Side chains at the interface of a nanobody and carnitinyl-CoA dehydratase

Our target is carnitinyl-CoA dehydratase from Actinomycetes, with this sequence: MPFLSSVGDVTELYLGTEGVELDEANPDNRFRLEWIDAVAGLLDRVASEPSKPLVITATGKFFTNGLDVDYVAANASGLPRYLDRVHELYVKLLTLPVPTVAAVNGHAFGAGAMLAVCADVRVMRTERGFWSLPEAALGMPFTRGMSSLIRTRLTDAAATEAMLTSRRYGAADAVAAGIMEEAVEVDGLLDRAREIAAERAPLCGPNLGLIKRGLRQPLIDDLQTTTPPTVL

Our binder is a nanobody of 120 residues, which starts out as: QLQLVESGGGLVQAGGSLRLSCTASGRYLNMGWFRQGPGKEREFVARIVSITGRTYYADSVKGRFTISRDNAKNTLYLQMNSLKSEDTAVYYCAANKDWDDRFDDADDSWGKGTRVTVSS

Predicted starting complex, target first:
């Protein structure tokens, strides 16, 4: 399960399980319902005492593989409500009253790629891992909120290529496209993310949250639109 | 590890038909067929996205081969019609649960293969 760790003047959110690189119950940090609840609760804790910036990361092969494929396959009628819970998670991260940095340690696919895009700054490991939006290749649509997220947070050119082709982006390609701010080798990835977060620590507080809400209000409105029953 | 078992291979004359099956031990997002001919590299044949039913085919088999699945039996099918001698290969079933559908990860599941021989 996801957890918080404090390192000096920075709070770290780990998307995986404490003490293990690979959790056999959720090896890819997929958006299981209990995983969504855990992350949301941890973000609420950060927001309740917004004194330290946040780094979001994982360990091993995946940052997050995105939606729970077993849930999606088995629960067609529940899919709109499931996606609404994912959108709520994005809104929490987008409006967090502290600076946020995603240290993308590995693969970030679909909803996982979009979670990384919710952070204020993104740095990505050079050695392995892709950022990608596979929906087009899979024959799946984007929700209104997901389309708005990608369009708002990326350039039009990057959003168009990523959404319409399902291109995979390694760290160098992601930086060149403006999807990631920096590419960093794994040995320095977490330290660089901590450094960026710590430089922004004086900005923590409710006023930053108000600024983020204003900056991102059209996106928030789209994410808060109820997913229609016919999304798939 | 996910278990994949192919069947339905055999000898068939050119112009004939054959149906391959692949039974999976679990649920997958992407399932597909690859083949390796004598002295050749393994090549893509067809794939299906389990949730949407979207299919993709190699140009060399379009219009002749049809991929399908039976969710109740957890079984993938490849219907091969109008077979040609160049279709002679070992056919492999592959599957993954990754939202990225490339079949290029070491963690992808592969069957042991079933041989198809097309005689002229």
């Amino acid at each position: 399960m996801p957890f918080l760790s404090s390192v000096g003047d920075v709070t770290e959110l780990y998307l995986g399980t404490e003490g293990v690189e690979l959790d056999e119950a959720n090896p890819d940090n997929r958006f299981r319902l209990e995983w969504i609840d855990a992350v949301a609760g941890l973000l609420d804790r950060v927001a309740s005492e917004p004194s330290k910036p946040l780094v979001i990361t994982a360990t091993g092969k995946f940052f997050t593989n995105g939606l729970d494929v077993d849930y999606v396959a088995a629960n067609a009628s529940g899919l709109p409500r499931y996606l609404d819970r994912v959108h709520e998670l994005y809104v929490k991260l987008l409006t967090l009253p502290v600076p946020t940095v995603a240290a993308v340690n590995g693969h970030a696919f679909g909803a996982g790629a979009m979670l990384a895009v919710c952070a204020d700054v993104r740095v990505m490991r050079t050695e392995r891992g892709f950022w990608s939006l596979p929906e087009a290749a899979l024959g799946m649509p984007f929700t209104r909120g997901m389309s708005s997220l990608i369009r708002t947070r990326l350039t039009d050119a990057a959003a168009t290529e990523a959404m319409l082709t399902s291109r995979r982006y390694g760290a160098a390609d992601a930086v060149a496209a403006g999807i990631m701010e920096e590419a960093v080798e794994v040995d320095g990835l977490l330290d660089r993310a901590r450094e960026i977060a710590a430089e922004r620590a004086p900005l923590c507080g409710p006023n930053l949250g108000l600024i983020k809400r204003g900056l991102r209000q059209p996106l928030i409105d789209d994410l808060q639109t109820t997913t229609p029953p016919t999304v798939l | 590890q996910l278990q994949l078992v192919e069947s339905g291979g055999g000898l068939v004359q050119a112009g004939g038909s054959l149906r391959l099956s692949c039974t999976a031990s679990g649920r997958y997002l992407n399932m597909g067929w690859f083949r390796q001919g004598p002295g050749k590299e393994r090549e893509f044949v067809a794939r299906i996205v389990s949730i949407t039913g979207r299919t993709y085919y190699a140009d060399s088999v379009k219009g002749r081969f049809t991929i399908s699945r039976d969710n109740a039996k957890n079984t993938l099918y490849l219907q091969m019609n109008s077979l040609k001698s160049e279709d002679t290969a070992v056919y492999y079933c592959a599957a993954n649960k990754d939202w990225d559908d490339r079949f290029d990860d070491a963690d992808d599941s592969w069957g042991k293969g079933t041989r198809v021989t097309v005689s002229s």

Every structure and every change in binding we discuss is computed, and none is measured. Residues are numbered sequentially along each chain, without an antibody numbering scheme.

The site has a nonpolar patch, formed by the target's V69, V72, A73, L138 and M140, next to a loop running from N65 to L67. It also includes the aromatic F62 and F109 and the charged D28, R30, K61, D70 and R168. In the starting model, the binder's L29, V49, I51 and W99 rest on the nonpolar patch, while its aspartates between positions 100 and 107 supply salt bridges to the target's K61 and R168. Each mutant is made from the running best and compared with it.

We begin with D98G, and predicted affinity is far lower. The binder's D98 hydrogen-bonds to the target's N65, although it lies near the like charge of the target's D28. With glycine, the binder can no longer be placed reliably. Removing the side chain takes away that hydrogen bond and makes the loop more flexible, which probably outweighs any relief from repulsion. We keep the starting design.

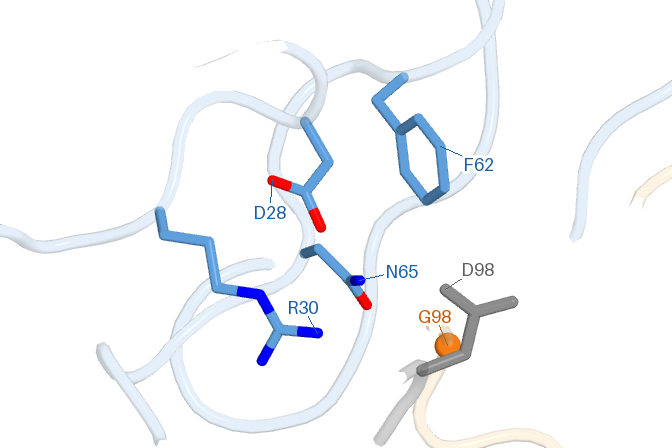
D98G is shown with the old side chain in gray, the new residue in orange, and the target's D28, R30, F62 and N65 in blue. Only one of the repeated predictions is pictured each time, with dashes for its possible hydrogen bonds; the description keeps to bonds found in a majority of the models.

The next mutant combines K97I and D101Y, a pair that is expected to hurt. Isoleucine at 97 keeps a backbone hydrogen bond to the target's R30 and adds one to N65, but gives up lysine's salt bridge with D70. Residue 101 shifts from the target's L138 to A137. Nearby, the binder's D98 and W99 gain other contacts but lose hydrogen bonding to the target's N65. The lost polar contacts may be the cost, though we cannot separate the two edits.

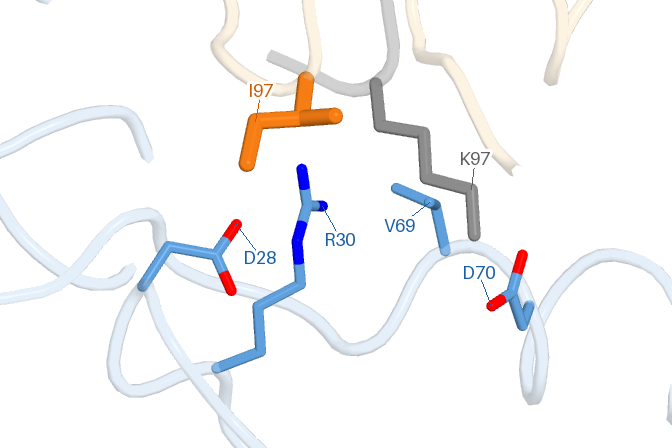
K97I is shown with the target's D28, R30, V69 and D70.

With L29R and Y56L together, predicted affinity is much lower. The binder's L29 lies against the target's V69 and L138, and its Y56 hydrogen-bonds to the backbone of the target's A137. The mutant has no dependable binding geometry for us to inspect. A charged arginine on that nonpolar patch is a plausible cause, but the edit at 56 could contribute too.

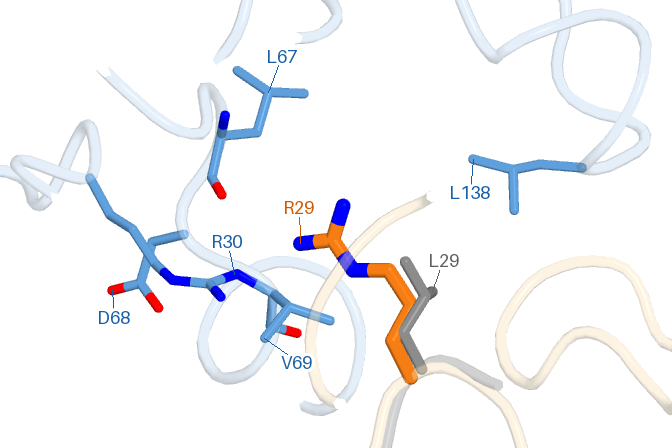
L29R is overlaid on the earlier design's pose, with the target's R30, L67, D68, V69 and L138.

Now take W99Y, which is expected to hurt badly. The binder's tryptophan lies along the target's N65, G66 and L67, hydrogen-bonds to that loop's backbone, and reaches V69, V72, L138 and M140. With tyrosine, the binder's position becomes uncertain. An aromatic ring alone seems insufficient, perhaps because tyrosine covers less surface and brings a hydroxyl into a largely nonpolar space.

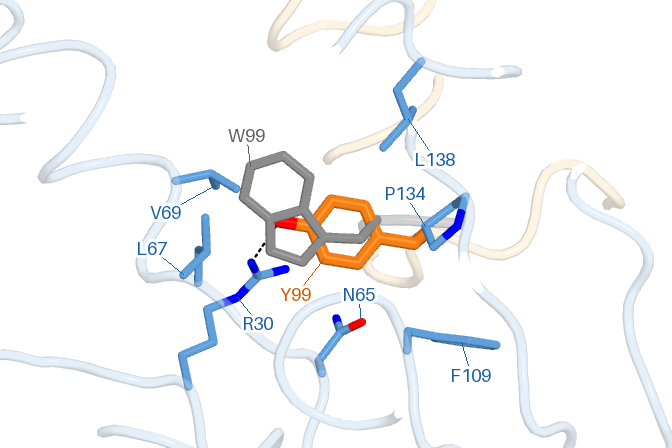
W99Y is shown among the target's R30, N65, L67, V69, F109, P134 and L138.

For K97R with A106E, predicted affinity is higher. Arginine at 97 preserves both the salt bridge to the target's D70 and the backbone hydrogen bond to R30, despite coming near R30's positive charge. The binder's A106 has no stable contact, and E106 only grazes the target's R128. Arginine's broad charged group may pair better with D70, but the contacts do not settle which edit matters. Both are carried into the new running best.

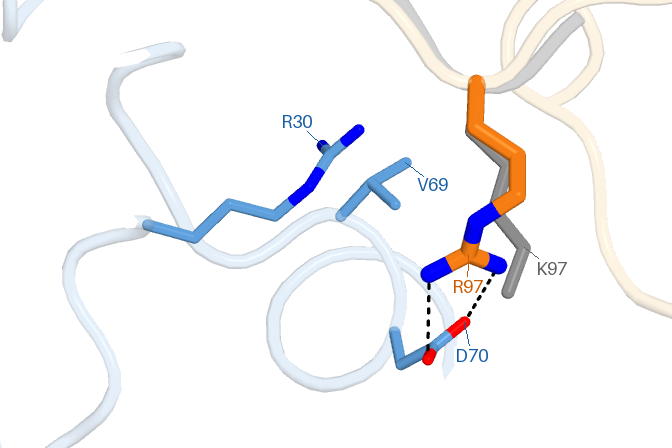
K97R is shown beside the target's R30, V69 and D70.

On that background, I51W gives a far lower predicted affinity. The binder's I51 touches the target's V72, and with tryptophan there is no trustworthy model of the complex. Both side chains are nonpolar, so the likely trouble is size and shape: an indole may not fit against this helix.

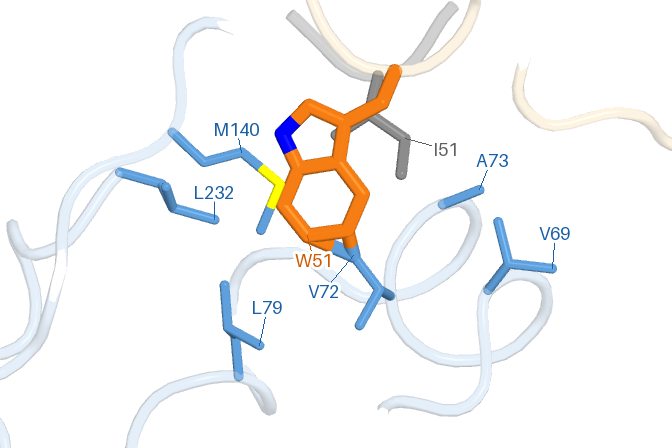
I51W is shown with the target's V69, V72, A73, L79, M140 and L232.

Next comes R102L, and it is expected to hurt. The binder's R102 rests against the target's R168, putting positive charges close together. Leucine keeps the contact and removes the apparent repulsion, so the contacts do not explain this result. Arginines can stack on one another, and R102 might also stabilize its own acidic loop, but these are conjectures. R102 stays.

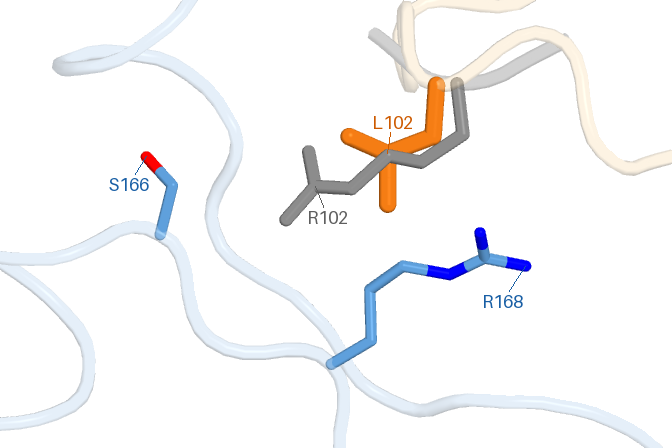
R102L is shown next to the target's S166 and R168.

Pairing W99M with D104N also lowers predicted affinity. Methionine at 99 still reaches the target's N65, V69 and L138 and adds F109, but loses tryptophan's contacts with G66, L67, V72 and M140. At 104, the salt bridge to the target's R168 gives way to glancing contact with H107 and F130. The binder's R97 also loses its bridge to the target's D70, although D98 gains one to the target's K61. Either edit could be responsible, and neither is kept.

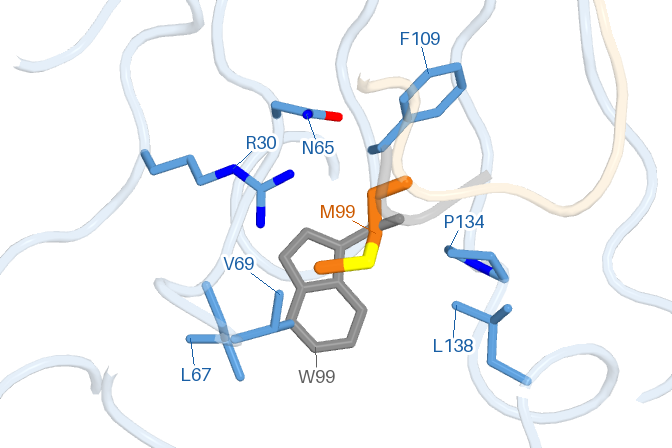
W99M is shown among the target's R30, N65, L67, V69, F109, P134 and L138.

The single edit L29V is expected to help. Valine touches the same target residues as leucine, V69 and L138, so no new partner accounts for the gain. A shorter, beta-branched side chain may simply sit there with less strain or less freedom to lose. V29 joins the running best.

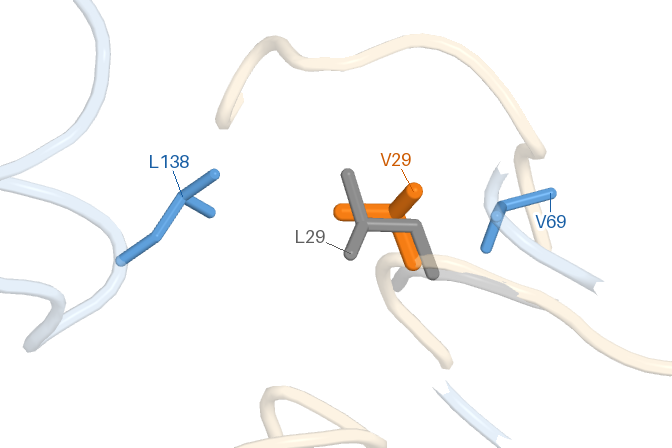
L29V is shown against the target's V69 and L138.

When V29T and D100E are made together, predicted affinity is far lower. In the running best, V29 meets the target's V69 and L138, while D100 touches the target's F109 and forms a salt bridge with R168. The mutant cannot be positioned with any certainty. Both edits look conservative, yet threonine brings a hydroxyl to a nonpolar surface, and glutamate moves a paired charge one carbon farther out. Either or both could disrupt the fit.

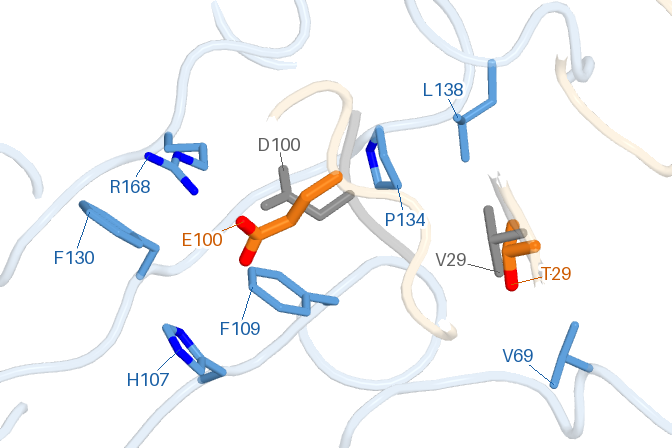
D100E and V29T are overlaid on the earlier design's pose, with the target's V69, H107, F109, F130, P134, L138 and R168.

Then we have Y56A with D98N, for which predicted affinity is higher. Alanine at 56 gives up the hydrogen bond to the backbone of the target's A137, while the binder's T52 and R54 gain contact with the target's G139 and L138, respectively. In the running best, D98 touches the target's F62 and F109 and hydrogen-bonds to N65, and asparagine retains all of this without the charge. The gain may come from a neutral residue near the target's D28, or from closer seating around position 56. We carry both edits forward.

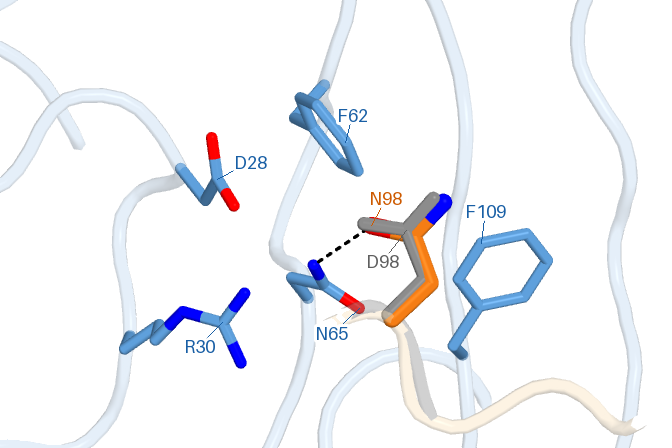
D98N is shown with the target's D28, R30, F62, N65 and F109.

V49M leaves predicted affinity essentially unchanged. Valine touches the target's L138, and methionine extends to M140 as well, while the binder's I51 picks up the target's A73. There seems to be room for a longer side chain, but the added contact brings no clear benefit. The running best keeps V49.

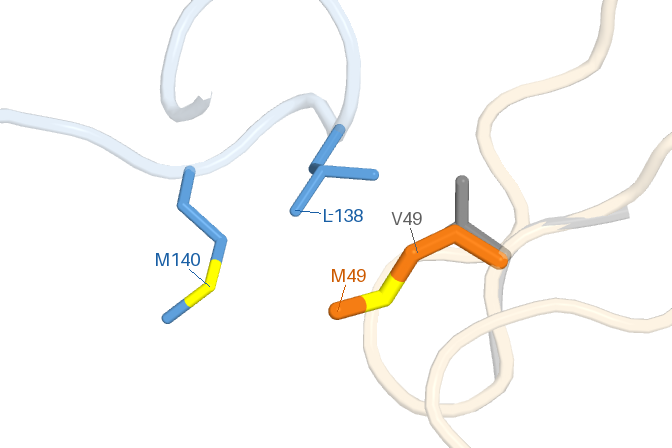
V49M is shown beside the target's L138 and M140.

Together, N98L and D100L are expected to hurt. Leucine at 98 still touches the target's F62 but loses F109 and the hydrogen bond to N65. Leucine at 100 lies against the target's F109 and R168 but cannot form the salt bridge. Despite the aromatic neighbors, nonpolar contact apparently does not replace these polar interactions, though we cannot divide the loss between the edits.

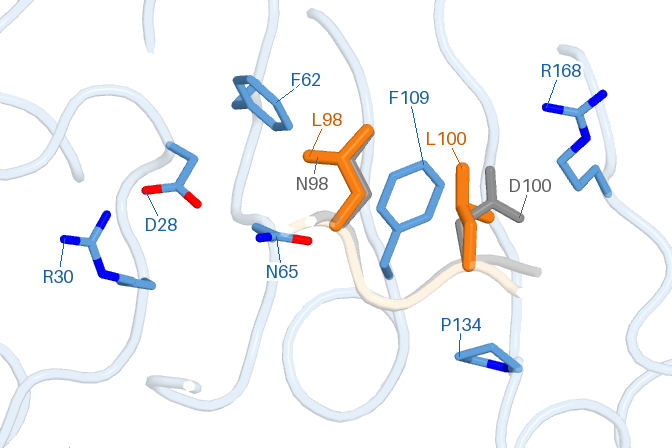
D100L and N98L are shown with the target's D28, R30, F62, N65, F109, P134 and R168.

With N98S, predicted affinity is lower. Serine retains the hydrogen bond to the target's N65 and the contact with F109, but no longer reaches F62. The binder's R54 also loses touch with the target's L138. This suggests that position 98 benefits from enough length to meet the aromatic rings as well as from a hydrogen bond. N98 stays.

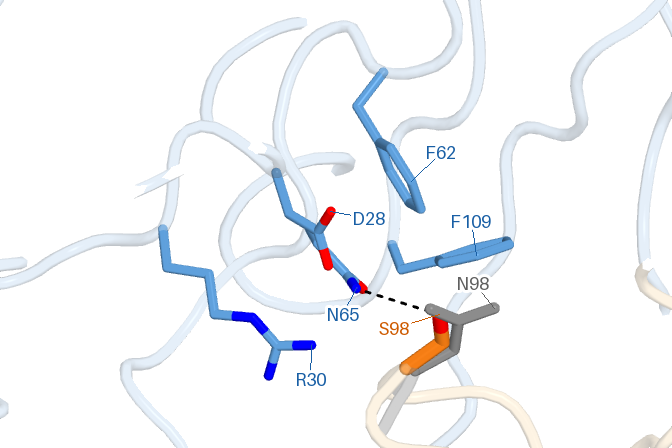
N98S is shown with the target's D28, R30, F62, N65 and F109.

The best design overall therefore carries L29V, Y56A, K97R, D98N and A106E. Its predicted affinity is far higher than that of the start, and its interface is modelled with confidence. Its sequence is: QLQLVESGGGLVQAGGSLRLSCTASGRYVNMGWFRQGPGKEREFVARIVSITGRTAYADSVKGRFTISRDNAKNTLYLQMNSLKSEDTAVYYCAANRNWDDRFDDEDDSWGKGTRVTVSS

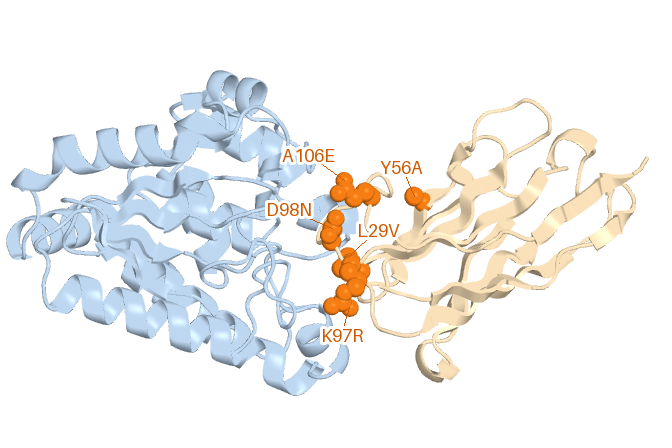
The whole final complex is shown with the target in pale blue, the binder in pale orange, and the side chains that differ from the start as orange spheres.

So what does this target want from a binder? On the nonpolar patch, the predictions favor tryptophan at binder position 99, where it can also hydrogen-bond to the target's loop backbone, with compact nonpolar neighbors: valine at 29 and isoleucine at 51. Position 49 accepts valine or methionine. At 98 they favor a polar side chain the size of asparagine, able to bond to the target's N65 while touching F62 and F109, and alongside that asparagine, alanine serves at 56.

Around this core, the favored design pairs its R97 with the target's D70, its D100 and D104 with the target's R168, and its unedited D105 and D107 with the target's K61. The predictions argue against tyrosine at 99, tryptophan at 51, glycine or serine at 98, and leucine at 102. Less directly, since those edits come in pairs, they also warn against a polar or charged residue at 29, methionine at 99, and giving up the salt bridges at 97, 100 and 104.